The starting design is an antibody Fv directed at a winged helix-turn-helix domain-containing protein from Bacteroidales, and it sits across the target's helices and an adjoining loop. All structures and outcomes described here are model-based predictions, untested by experiment.

Target sequence: MMDREVIGLNAGLVWNALNNSEEKLTLKGLKKVTKLKDKELYAAIGWLSREDKISIEEVEGGDLLIGLI

Starting design: VH: QVQLVQSGAEVKKPGASVKVSCKASGYTFTKYAIEWVRQAPRQGLEWMGEIYPKFGIARLNQKFKDRVTMTRDTSTSTVYMELSSLRSEDTAVYYCARSVDDDGEGYWGQGTLVTVSS VL: DIVMTQTPLSLSVTPGQPASISCRSSQSVLDLSGVDYLYWYLHKPGQPPQLLIYEASNRGSGVPDRFSGSGSGTDFTLKISRVEAEDVGVYYCMQDEQLPYTFGGGTKVEIK

Predicted structure:
């Protein structure tokens, strides 16, 4: 069951992946680094976005490019 | 060559704690999550949780979250799983395993038997 | 939790004959990217579990091609085209789509 506590942990993984990267990461890149599945990743991105921690940019091919603010 | 080498067998009394180590070699330790899986006698496999060694973040099976702590030491390329408040039902072989990679490689430790008896 | 149900509980197979094992999940393990997060493991006596199939249909590194996986969503099958003596053990399906990761109950394969 994915509850608020798990979403927060996953958000921490995403934040750490971004913080340890010299460049922004796509969703595919974040899945590769964090091993998070789609539902987990999107919830974590929503969490970080609500906290104004990340930028989200649409790129060609329909993927998203994510960076720290 | 990738290796995961676990600490030796342990005998514990109910109420005690056990800490099993898993030393990784042959790859970049911080690149992969480490899973912990156990098997009680005559039972199937049960996932306990995982740790991301780069960040020290663990994701735990809710069943164990109050009793399990997972940590790592990057200087020795070692992860630890500590299970507290042991019960006889915790008698099992405990395995560490590296998460399956994009090349389809899955590496497991040799297993650590933990026996909980009065 | 996603419950993984394997059938049969055991198989007794003549060497050289095929074997088939079914795994059904209580919820879909197919993610939005079209990947089924379904794995097959073989647990031989005295050894740690060994990866056979990852992401439903991909053979693990070094795994013989007599092993194949198929299926999607909630219904999955592991086939062994010609069972050999070294294939004896308990086979488990596993999902890592959703926490907690869960295994099937196992299918014991024996040679008769």

Residues are numbered sequentially along each chain. In CDR-H2, heavy Y52, F55 and I57 cover a patch formed by target L13, N16 and T34, while heavy R59 hydrogen-bonds to target N10 and pairs with target E40. Light D31, L32 and S33 gather around target D38, light Y37 and D96 hold target K37, and light L99 makes a backbone hydrogen bond with target M1. Each variant is compared with the baseline, the best design up to that point.

The heavy Y52→W/light Y101→F variant has a predicted affinity below that of the starting design, which remains the baseline. Heavy Y52 originally rests against target L13 and T34 and bonds to the T34 backbone, whereas light Y101 only grazes target K37. The variant cannot be placed reliably on the target, so its contacts cannot show which replacement is responsible.

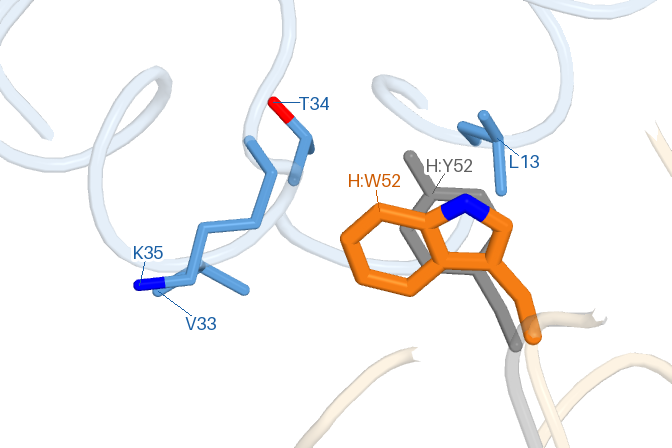
Heavy Y52→W beside target L13, V33, T34 and K35, with the old side chain gray, the new one orange and target residues blue. Throughout, dashed lines are the polar contacts of just the one model drawn; a bond that most other predictions lack is treated as absent in the text.

Following heavy F55→W, predicted binding is enhanced, and this variant becomes the baseline. Phenylalanine lies against target N16 alone. Tryptophan spreads over target L13, N16, A17 and V33 and hydrogen-bonds to N20. Its broader ring and NH donor probably outweigh the loss of a backbone hydrogen bond between light L32 and target D38.

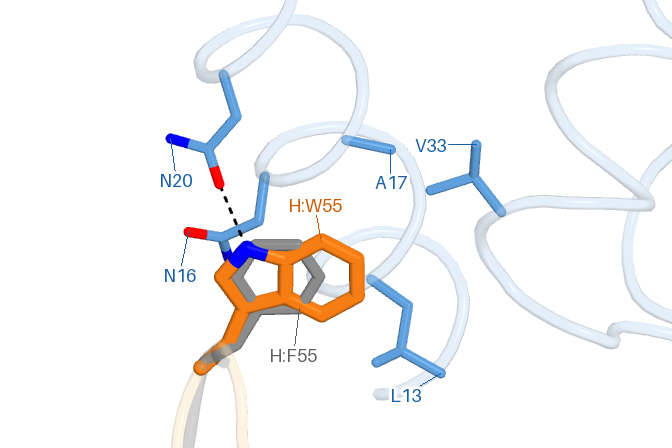
Heavy F55→W with target L13, N16, A17, N20 and V33.

Between the baseline and the light Q98→Y variant, neither is clearly the better predicted binder. Glutamine brushes target M1, while tyrosine hydrogen-bonds to target K39. A bond to a flexible lysine may be worth little when water can serve equally well. Glutamine stays.

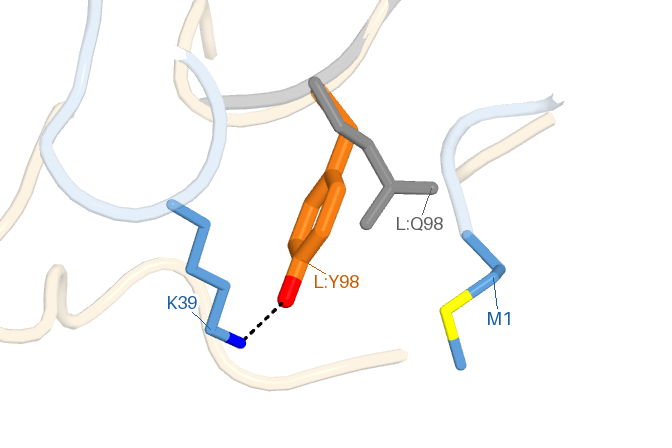
Light Q98→Y with target M1 and K39.

For light V35→T/E97→L, the computed consequence is a gain in binding, and both replacements are carried forward. Light position 35 has no lasting target contact in either form. At light position 97, a glutamate that only skims target K37 and K39 gives way to a leucine that lies against K37. Lysine's long hydrocarbon stem can suit a nonpolar neighbor, which may explain the gain, although the two replacements are not tested separately.

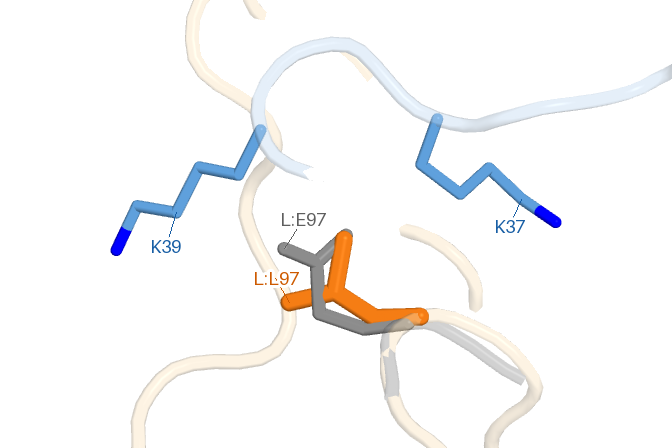
Light E97→L with target K37 and K39.

Heavy A33→I/Y52→W makes for a better predicted binder, and the pair joins the baseline. Isoleucine reaches target K35, where alanine made no steady contact. Tryptophan preserves tyrosine's contact with target L13 and its bond to the T34 backbone. The added packing is a plausible cause, but the gain belongs to the pair. Heavy Y52→W also appeared in the first variant, which shows how little a combined result says about one of its parts.

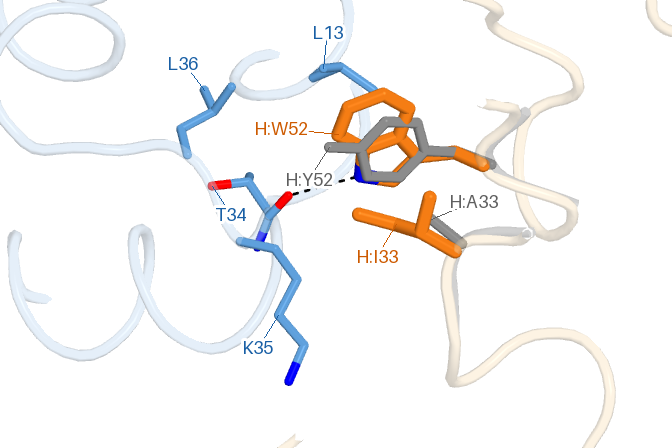
Heavy A33→I/Y52→W with target L13, T34, K35 and L36.

The set heavy W55→Y/light Y37→F is predicted to underperform the baseline and is dropped. Tyrosine at heavy 55 still meets target L13 and N16 but loses A17 and the bond to N20. Light F37 keeps the contact with target K37, while light S33 loses a hydrogen bond to target D38. The smaller footprint at heavy 55 is a likely contributor.

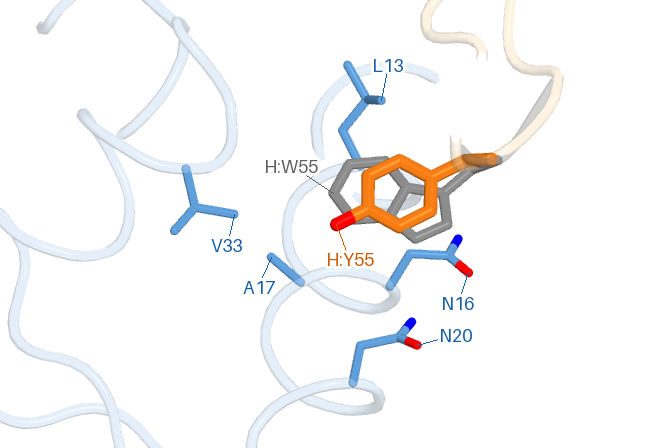
Heavy W55→Y with target L13, N16, A17, N20 and V33.

The light L97→I variant's affinity is expected to stay about level with the baseline. Both isomers lean on target K37, suggesting that the exact branching matters little here. Light S33 again loses a bond to target D38, this time without evident cost. Leucine is retained.

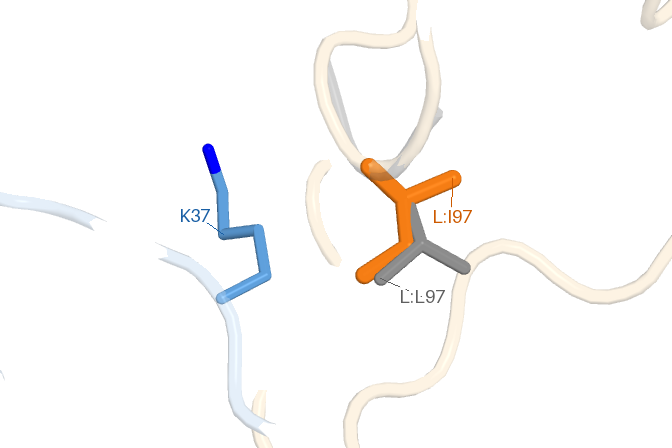
Light L97→I with target K37.

Following heavy W55→N/light Y37→Q, modelled binding is greatly reduced, and the baseline stands. With two aromatic rings exchanged for smaller polar groups, heavy N55 scarcely reaches target L13, and light Q37 leaves target K37 for a glancing contact with K31. The Fv shifts: heavy W52 and I57 come off target L13, and W52 gives up its backbone bond to settle against target T34 and K35. The two rings may together help fix the antibody's position.

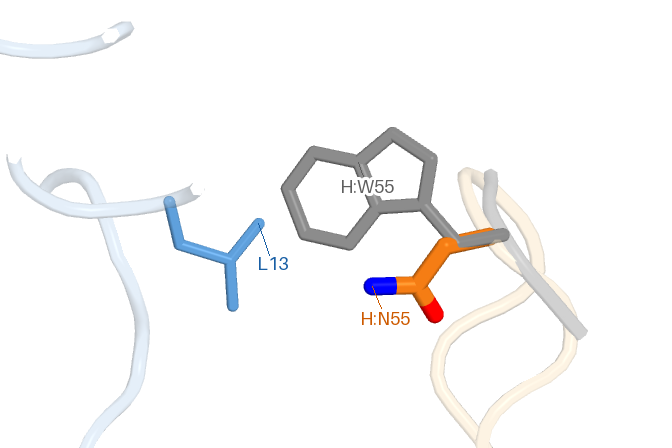
Heavy W55→N near target L13, with the old binder laid onto the new pose.

Of the baseline and the heavy W55→F variant, the better predicted binder is the baseline. Phenylalanine touches target N16 and A17, but it loses L13 and has no donor for N20. This single reversal supports the value of tryptophan in a second background, and heavy W55 is kept.

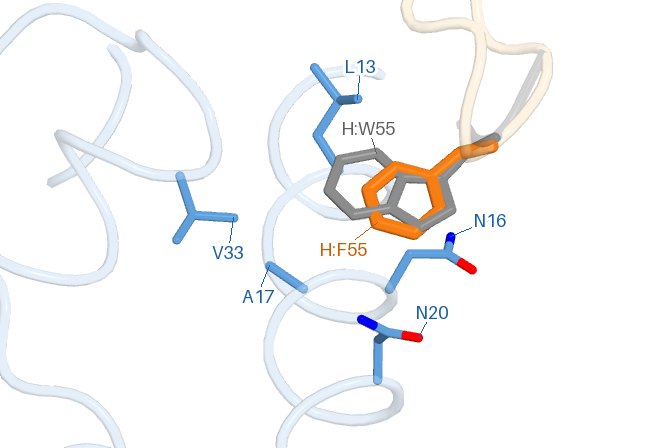
Heavy W55→F with target L13, N16, A17, N20 and V33.

For heavy I33→V/W52→Y, the calculations show no clear difference in binding, so the baseline is unchanged. Valine only just reaches target K35, while tyrosine keeps the L13 contact and the T34 backbone bond and adds packing against T34. Either ring seems serviceable at heavy 52. Since the earlier design with heavy A33 and Y52 ranked lower, the comparison also hints that a branched nonpolar residue at heavy 33 helps.

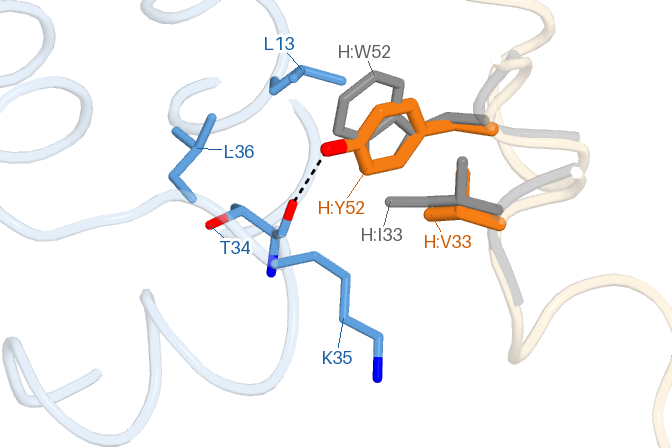
Heavy I33→V/W52→Y with target L13, T34, K35 and L36.

Heavy W52→F/I57→M makes for a worse predicted binder and is not adopted. Both positions still contact target L13, and methionine adds G12. Phenylalanine, however, cannot make the hydrogen bond to the target T34 backbone that tyrosine and tryptophan both supply. That loss is a reasonable explanation, though the methionine or a lost contact between light L99 and target V6 could contribute.

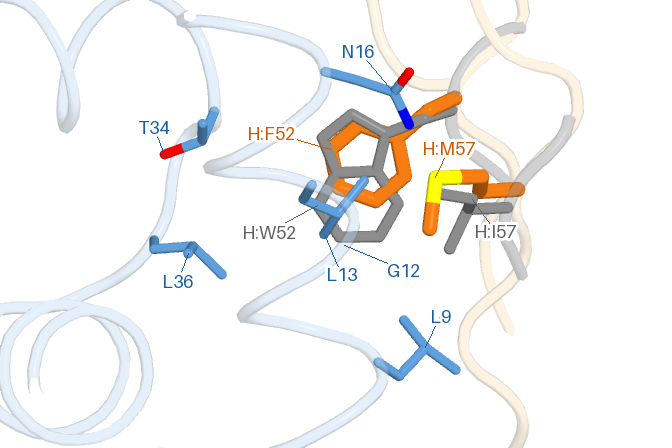
Heavy W52→F/I57→M with target L9, G12, L13, N16, T34 and L36.

The set heavy I33→Q/light L99→V underperforms the baseline in the predictions and is set aside. Glutamine still lies against target K35. The shorter valine loses leucine's packing against target V6 and its backbone hydrogen bond with M1. A side chain can influence where its own backbone sits, which may be the problem here, but a cost from the more polar heavy Q33 cannot be excluded.

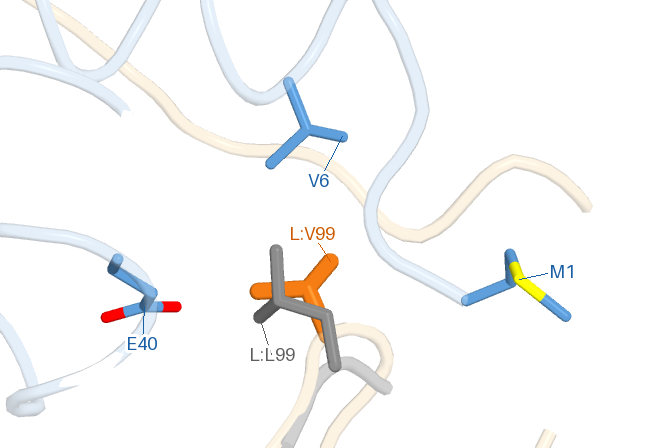
Light L99→V with target M1, V6 and E40.

The light D96→W/P100→V variant's computed affinity stays roughly level with the baseline, and neither replacement is kept. Tryptophan gives up aspartate's salt bridge to target K37 but lies along that lysine and retains the backbone bond to it. Light Y101 gains a bond to the same lysine, and heavy W55 gains contact with target V33, so new interactions may offset the lost charge pair. Light position 100 remains at the fringe of target M1.

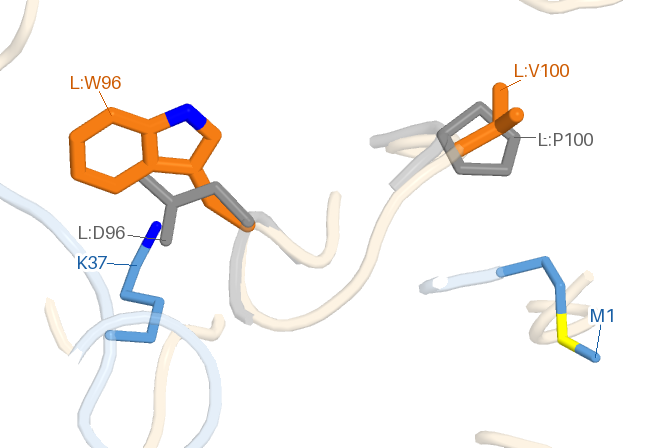
Light D96→W/P100→V with target M1 and K37.

Following heavy I33→T/R59→E, predicted binding is sharply reduced, and the baseline holds. No dependable structure emerges for this complex, so any explanation rests on the old contacts. Heavy R59 bonds to target N10 and pairs with E40, and a glutamate there would probably repel that acidic partner. Threonine may also weaken the packing against target K35.

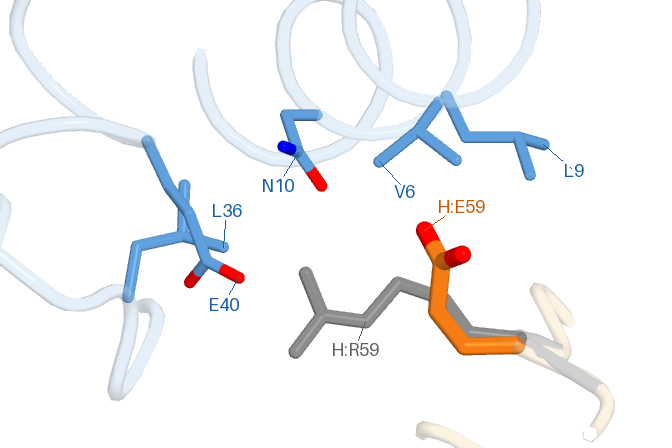
Heavy R59→E near target V6, L9, N10, L36 and E40, with the variant laid onto the earlier design's pose.

Of the baseline and the light Y37→L/L99→Y variant, the baseline is by far the better predicted binder and is retained. Light L37 loses hold of target K37, while light Y99 lies against that lysine in place of leucine's contacts with target M1 and V6. The Fv shifts, pulling heavy W52 away from target L13 and its T34 backbone bond, and heavy W55 away from target A17. Both variants lacking a ring at light 37 move in this way, which suggests an anchoring role, although each carries a second replacement.

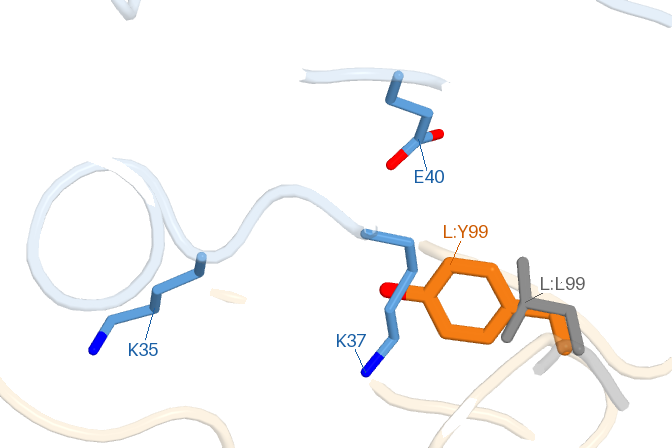
Light L99→Y near target K35, K37 and E40, with the old binder laid onto the new pose.

The best design overall carries heavy A33→I/Y52→W/F55→W and light V35→T/E97→L. It is predicted to bind far better than the starting design, and its interface is modelled with confidence.

Final design: VH: QVQLVQSGAEVKKPGASVKVSCKASGYTFTKYIIEWVRQAPRQGLEWMGEIWPKWGIARLNQKFKDRVTMTRDTSTSTVYMELSSLRSEDTAVYYCARSVDDDGEGYWGQGTLVTVSS VL: DIVMTQTPLSLSVTPGQPASISCRSSQSVLDLSGTDYLYWYLHKPGQPPQLLIYEASNRGSGVPDRFSGSGSGTDFTLKISRVEAEDVGVYYCMQDLQLPYTFGGGTKVEIK

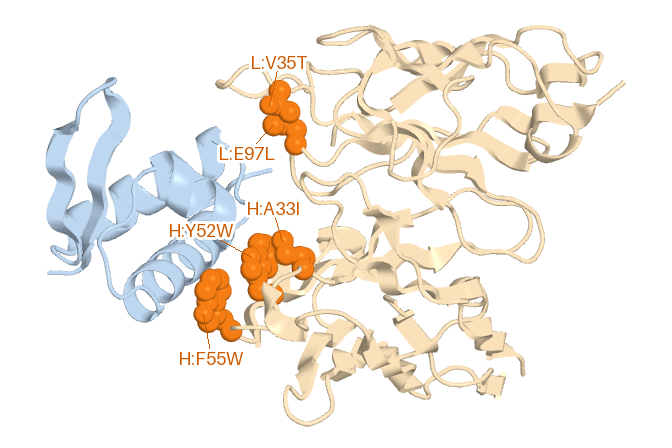
The whole final complex, with the target pale blue, the binder pale orange and side chains that differ from the start as orange spheres.

On the heavy chain, the predictions most clearly favor tryptophan at 55, covering target L13, N16 and A17 and bonding to N20. The remaining preferences are inferred mostly from paired replacements. They point to an aromatic hydrogen-bond donor at heavy 52 for the target T34 backbone, a branched nonpolar residue at heavy 33 beside target K35, and arginine at heavy 59 facing target N10 and E40.

On the light chain, the predictions favor surrounding target K37 with an aromatic ring at 37 and leucine or isoleucine at 97, while keeping light L99 against target M1 and V6. The changes to avoid are a smaller side chain at heavy 55, loss of the donor at heavy 52, a negative charge at heavy 59, removal of the ring at light 37, and a shorter or much bulkier residue at light 99.